The target is the sulfurtransferase complex subunit TusB from Acinetobacter qingfengensis.

Target sequence: MQNFDQLFILQCNYHRITKMLDELTAIAEHTAQIVLIEDAVFALNHPKIAAFKNIAILSSDAHLLSTPIESTVRYIDYDELADFIAHAKKVITWK

Starting nanobody, numbered sequentially along the chain: QVQLQESGGGLVQAGGSLRLSCAASGSTLSDYGVGWYRQAPGKEREFVAGISYYGSTRYADSVKGRFTISRDNDTVYLQMNSLKPEDTAVYYCAASRISSSGSRGKYDYWGQGTQVTVSS

Co-folded model of the target and the binder:
Amino acid sequence: MQNFDQLFILQCNYHRITKMLDELTAIAEHTAQIVLIEDAVFALNHPKIAAFKNIAILSSDAHLLSTPIESTVRYIDYDELADFIAHAKKVITWK
Amino acid sequence: QVQLQESGGGLVQAGGSLRLSCAASGSTLSDYGVGWYRQAPGKEREFVAGISYYGSTRYADSVKGRFTISRDNDTVYLQMNSLKPEDTAVYYCAASRISSSGSRGKYDYWGQGTQVTVSS
């Protein structure tokens, strides 16, 4: 199992995405593992997301997006998310 | 687009070991979550073990401690130790772009299966 120094679980209402990304950019390394959940999946449409190399979305929330996702974004399920949490040194949840 | 091929099945005495392999033609499995399933005659197909893109693993309770799933860039392996007659089944490799180690994964690609027979 891959270990993570920083795991950010991003879960916010659509209207807060810009604030979330501003705060994320200030504290997260560009190599951090980012997981987008619920409305936070719309962060993929924001230019600031390009600063991060490791983006995953929960496959159950992928239906919220109307356009195909870039091949660099990984789909995961709940079992994988649980494993991410178990193997991360720091877990930060942003709501 | 991805064709999976299992190998390594056969006949073995109870207590013995086998190692199954799963490889893709025309691609590698390095970007995929991969699962092993088995089906005995008259039974539903059941999850055995899975390994995710990130290397997470899960096992069915019936094989935990006896079976080990692993991968390199091109191939996924299932090491089966301490085999029992109830392990007799056709074993299938399955793959998905959704990264998962769990039995709830939806798999898009399936191999044809390899027979494992454990004699008492």

All structures and binding effects described here were inferred by computation, and none was measured.

The first variant carried Y53F. The binder's Tyr53, in CDR2, rested against Arg74 on a strand of the target. Basically, Y53F pushed predicted binding nowhere, and the starting design remained the current lead. Phe53 met Arg74 as the tyrosine had, which suggested that the ring supplied the useful contact and the hydroxyl added little.

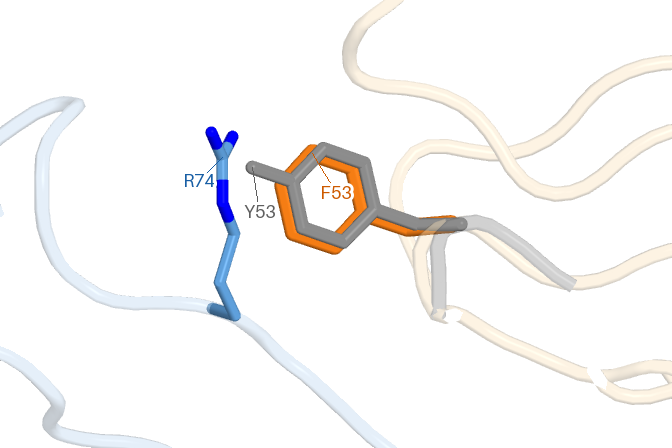
Y53F beside target Arg74, with the old side chain in gray, the new one in orange and the target in blue. Only one of the repeated predictions is pictured each time, with dashes for its possible hydrogen bonds; some don't hold up in repeat predictions, and the text doesn't count them.

Next came Y54Q. The binder's Tyr54 lay against the target's Met1, Gln2, Arg74, Glu80 and Phe84, and shared a backbone hydrogen bond with Gln2. Y54Q, applied to this binder, yielded a far looser predicted binder and was dropped. The variant could not be placed reliably on the target. A flexible, polar glutamine was probably a poor substitute for a broad ring bridging several parts of the surface.

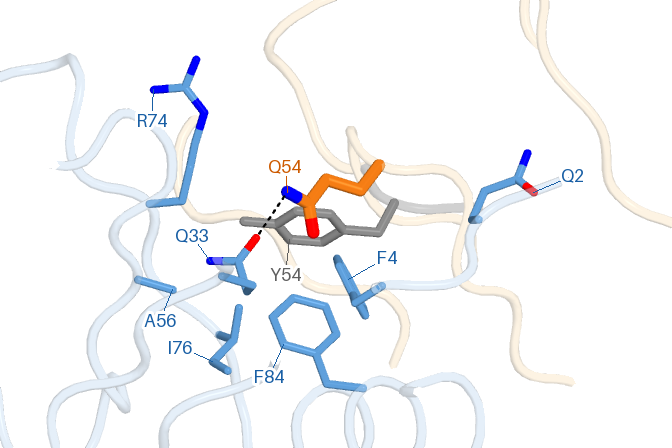
Y54Q with target residues including Gln2, Arg74, Ile76 and Phe84.

S56T altered a CDR2 serine that touched the target's Asp83 and hydrogen-bonded to both it and Glu80. In the computational screen, S56T was predicted to leave binding about unchanged, so it was not kept. Thr56 held on to Glu80, touched Asp83 without the hydrogen bond, and reached Met1, while the binder's Tyr54 picked up target Ile76. The added packing may have offset the lost bond.

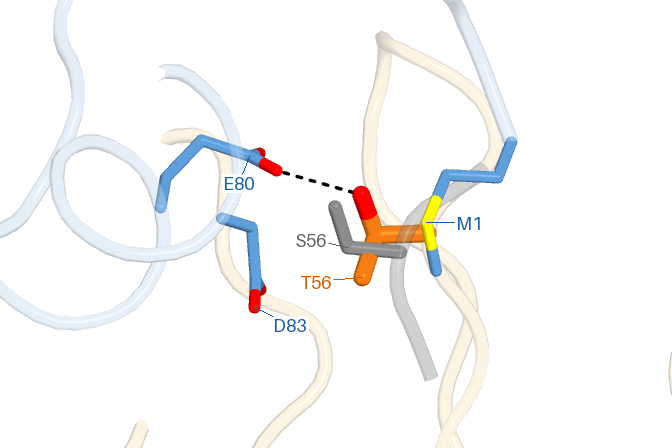
S56T with target Met1, Glu80 and Asp83.

In CDR3, I98T replaced an isoleucine nestled against the target's Ser59, Tyr75 and Ile76. When I98T was introduced into the current lead, modelled binding declined sharply, and the edit was discarded. No dependable binding arrangement emerged. Threonine is branched like isoleucine but shorter and polar, so it likely covered this largely hydrophobic patch poorly.

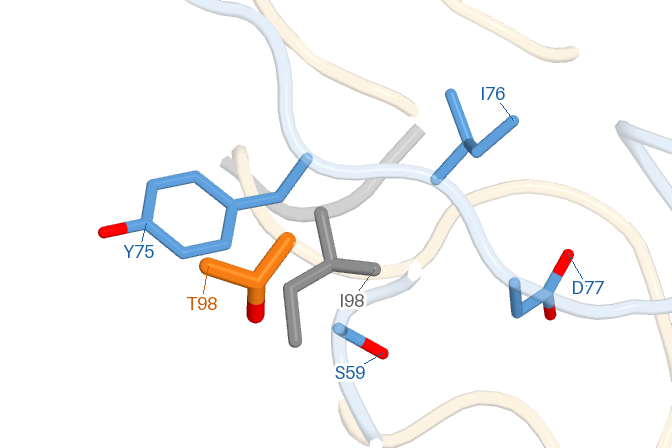
I98T, overlaid on the earlier design's pose, with target Ser59, Tyr75, Ile76 and Asp77.

Y53R returned to the binder ring that leaned on target Arg74. As a result of Y53R, a great deal of predicted affinity was lost, and Tyr53 stayed. The model gave no trustworthy complex. The edit removed an aromatic partner for Arg74 and probably set a repelling positive charge in its place.

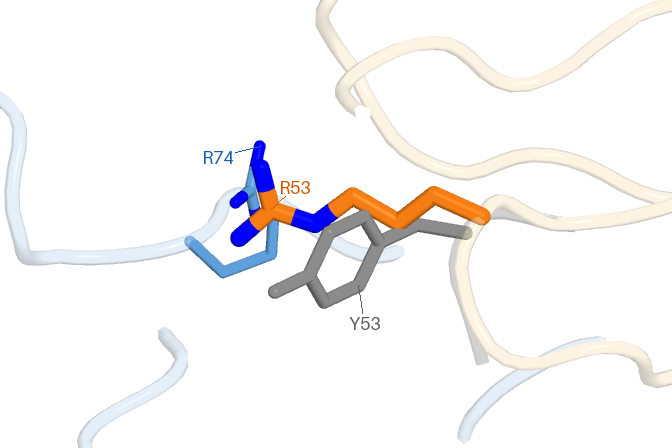
Y53R, overlaid on the earlier design's pose, next to target Arg74.

G102L added a side chain to a CDR3 glycine that only grazed the target's Asp79. The computed verdict on G102L was a probable, severe impairment, and it was set aside. The variant's position on the target was left uncertain. A bulky hydrocarbon may have crowded the loop while offering nothing to the nearby carboxylate.

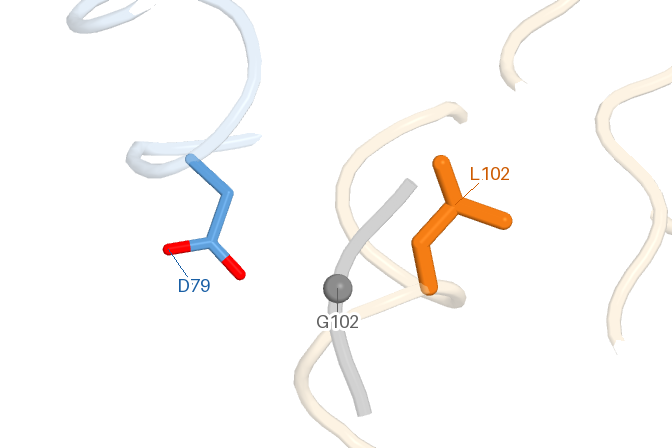
G102L, overlaid on the earlier design's pose, near target Asp79.

G55L changed another glycine, this one in CDR2, whose backbone hydrogen-bonded to that of the target's Met1. Basically, G55L pushed predicted binding upward, and this variant became the current lead. Leu55 kept the same backbone bond, while the binder's Ser56 lost its hydrogen bond to target Glu80. These contacts did not explain the gain. Replacing glycine can stiffen a loop, which may have helped here.

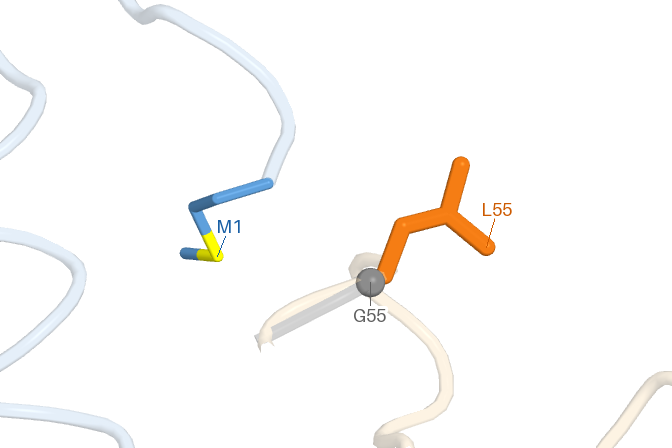
G55L beside target Met1.

With Leu55 in place, G102Y was tried at the glycine on the fringe of target Asp79. Applied to this binder, G102Y yielded a much looser binder in the model and went no further. Tyr102 merely skimmed target Asp77. The binder's Tyr54 gained contact with target Phe4, but its Arg58 lost a salt bridge to Asp83. Like leucine, the large side chain seemed to find no useful place here, and it may have unsettled the neighboring contacts.

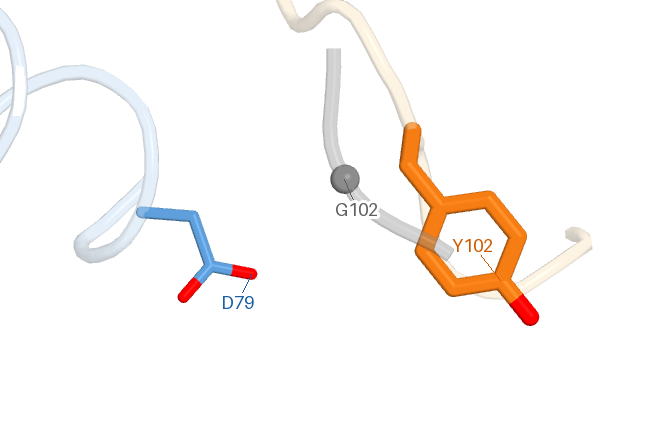
G102Y near target Asp79.

Y54W enlarged the binder ring that, in the current lead, contacted the target's Met1, Arg74, Glu80 and Phe84, with a backbone bond to Gln2. The screen predicted that Y54W would weaken binding greatly, so Tyr54 was retained. Trp54 touched Gln2, Phe4, Arg74, Ile76, Glu80 and Phe84 and still hydrogen-bonded to Gln2, although the backbone pairing and the Met1 contact were gone. A wider footprint thus did not mean a better fit. With glutamine also disfavored, the site appeared to suit the particular size and shape of tyrosine.

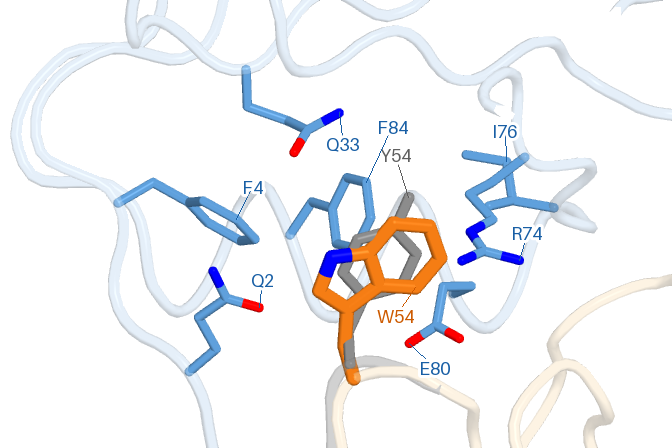
Y54W with target residues including Gln2, Phe4, Arg74, Ile76, Glu80 and Phe84.

S56Y followed, at a binder serine that by then touched the target's Met1 and Asp83 and hydrogen-bonded to the latter. When S56Y was introduced into the current lead, predicted binding improved, and the edit was carried forward alongside G55L. Tyr56 spread across Met1, Gln2 and the helix face formed by Glu80, Asp83, Phe84 and His87, and hydrogen-bonded to the Gln2 backbone.

Elsewhere, the binder's Asp31 gained a backbone hydrogen bond to target Arg74, and Ser99 came against the same residue. Hydrogen bonds from binder Tyr53 to Arg74 and from Leu55 to Met1 disappeared. The likely benefit was that the ring filled space between the target's N-terminus and helix that neither serine nor threonine could span.

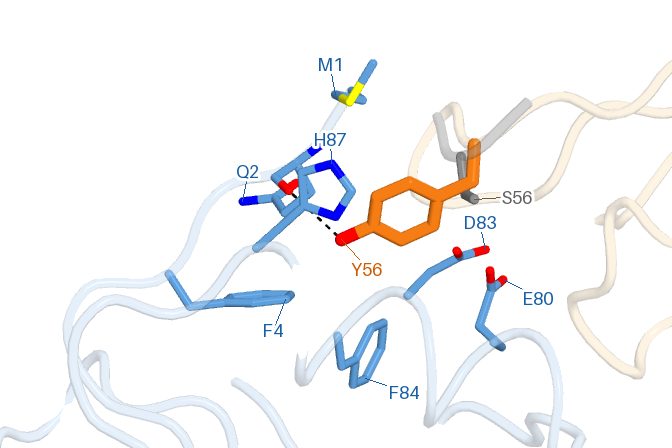
S56Y with target Met1, Gln2, Phe4, Glu80, Asp83, Phe84 and His87.

Y53W put a larger aromatic group in place of the binder tyrosine lying against target Arg74. As a result of Y53W, computed affinity fell steeply, and the current lead stood. No convincing docked structure was obtained. Since phenylalanine had been tolerated, the position seemed to accept a single ring, whereas the bulkier indole may not have fitted.

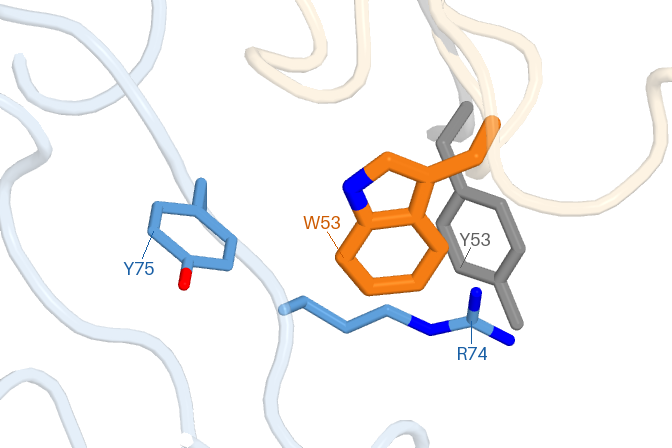
Y53W, with target Arg74 and Tyr75.

L55S revisited the binder's Leu55, which now made only glancing contact with target Met1. In the model, L55S was a probable wash, and leucine stayed. Ser55 brushed Met1 just as lightly. Leucine's hydrophobic bulk therefore seemed unnecessary, at least with Tyr56 present. This was consistent with the earlier gain coming from the removal of glycine, though it did not prove it.

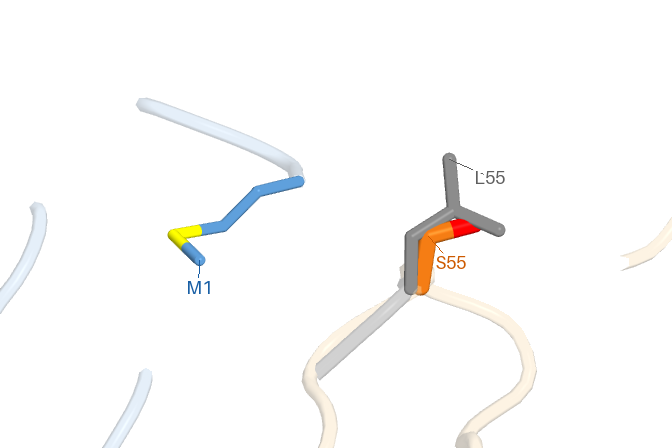
L55S beside target Met1.

G102S again edited the CDR3 glycine that lay just within reach of target Asp79. Basically, G102S moved modelled binding upward, and it joined G55L and S56Y in the current lead. Ser102 settled against Asp79 and hydrogen-bonded to it, while the binder's Arg58 gave up its packing against that residue. Serine was probably small enough to fit where leucine and tyrosine had not, and its hydroxyl suited the carboxylate.

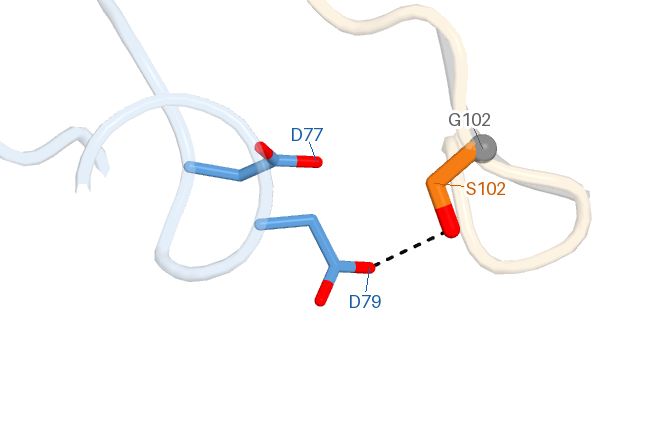
G102S with target Asp77 and Asp79.

Y56N replaced the binder tyrosine that covered the target's Met1, Gln2, Glu80, Asp83, Phe84 and His87 and bonded to the Gln2 backbone. Applied to this binder, Y56N yielded a looser predicted binder and was not adopted. Asn56 hydrogen-bonded to Glu80 and His87 and touched Asp83, and the binder's Arg58 regained contact with target Asp79. However, position 56 no longer reached Met1, Gln2 or Phe84. The new polar bonds apparently could not repay the loss of the ring's broad coverage.

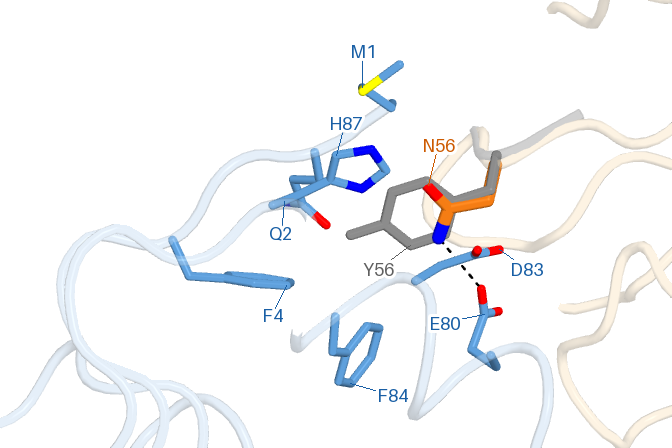
Y56N with target Met1, Gln2, Phe4, Glu80, Asp83, Phe84 and His87.

S52R changed a CDR2 serine that hydrogen-bonded to the target's Glu80. When S52R was introduced into the current lead, computed binding declined drastically, so Ser52 remained. The prediction did not settle on a credible complex. Arginine might seem a natural partner for glutamate, but it was probably too long for a spot where a short serine already reached the acid.

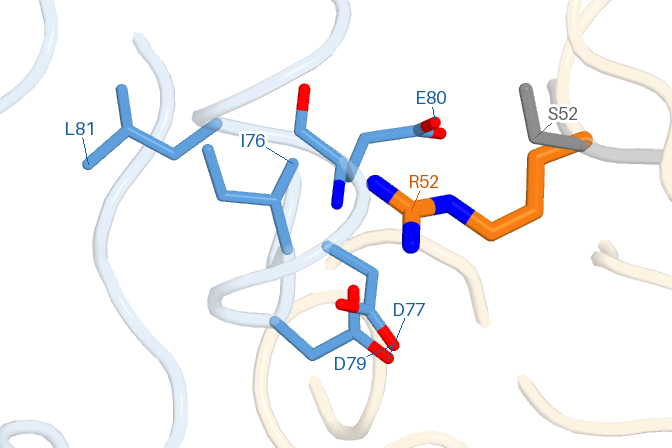
S52R, overlaid on the earlier design's pose, with target Ile76, Asp77, Asp79, Glu80 and Leu81.

Y56K placed a positive charge where the binder's Tyr56 stretched from the target's Met1 and Gln2 across Glu80, Asp83, Phe84 and His87. The screen predicted that Y56K would weaken binding substantially, and the edit was rejected. Lys56 formed a salt bridge with Asp83 but otherwise touched only Met1. The binder's Tyr54 gained contact with Met1, while Ile98 lost its packing against target Tyr75 and Ser102 its packing against Asp79. The charge pair evidently did not replace the ring, and the disturbance seemed to extend into CDR3.

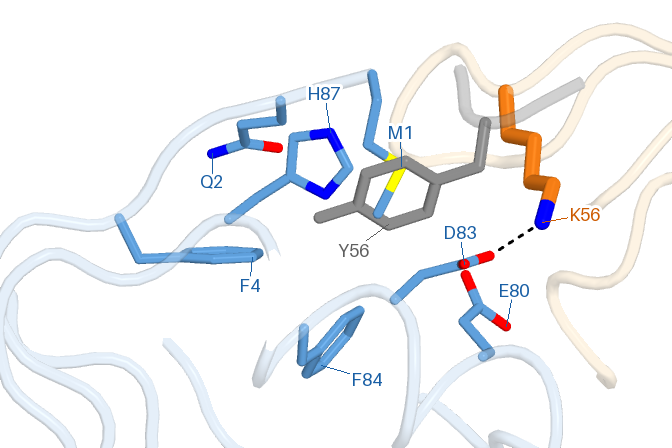
Y56K with target Met1, Gln2, Phe4, Glu80, Asp83, Phe84 and His87.

The best design overall combined G55L, S56Y and G102S. It was predicted to bind far better than the starting nanobody, with a confidently modelled interface.

Final sequence: QVQLQESGGGLVQAGGSLRLSCAASGSTLSDYGVGWYRQAPGKEREFVAGISYYLYTRYADSVKGRFTISRDNDTVYLQMNSLKPEDTAVYYCAASRISSSSSRGKYDYWGQGTQVTVSS

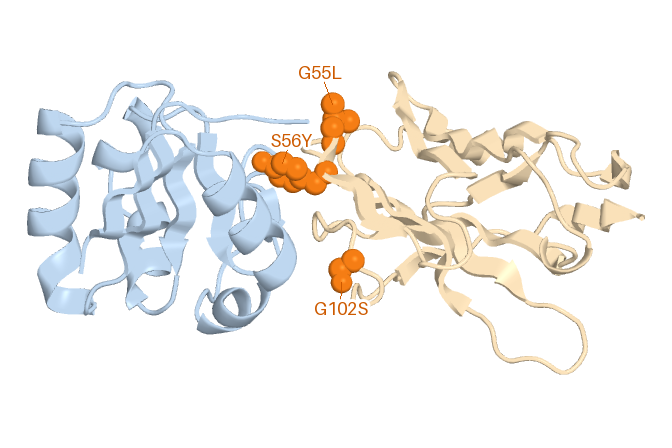
The whole final complex, with the target in pale blue, the binder in pale orange and the side chains changed by G55L, S56Y and G102S as orange spheres.

Against this target, the predictions favored aromatic rings of the right size in CDR2. Binder position 54 did best as tyrosine, lying against the target's Gln2, Arg74, Glu80 and Phe84, and position 56 also preferred tyrosine, linking the target's N-terminus to its helix. Position 53 accepted tyrosine or phenylalanine against target Arg74, which also formed a salt bridge with binder Asp31 in the final model. Position 55 did better as leucine than as glycine, and serine later served about equally well. In CDR3, the hydrophobic Ile98 was favored over threonine against the target's Ser59, Tyr75 and Ile76.

Along the target's acidic stretch, the models favored small hydrogen-bonding side chains, with binder Ser52 meeting Glu80 and Ser102 meeting Asp79. Binder Ser99 bonded to Glu80 and the Tyr75 backbone, Ser100 bonded to Asp77, and Arg58 and Arg104 paired with Asp83 and Asp79 respectively, although these binder positions were never edited.

The predictions argued against tryptophan at binder positions 53 and 54, bulky side chains at 102, and trading the rings at 54 and 56 for nonaromatic polar residues. They also disfavored new positive charges at 52, 53 and 56. Even beside the target's acids, a side chain that fitted the available space appeared to matter more than a complementary charge.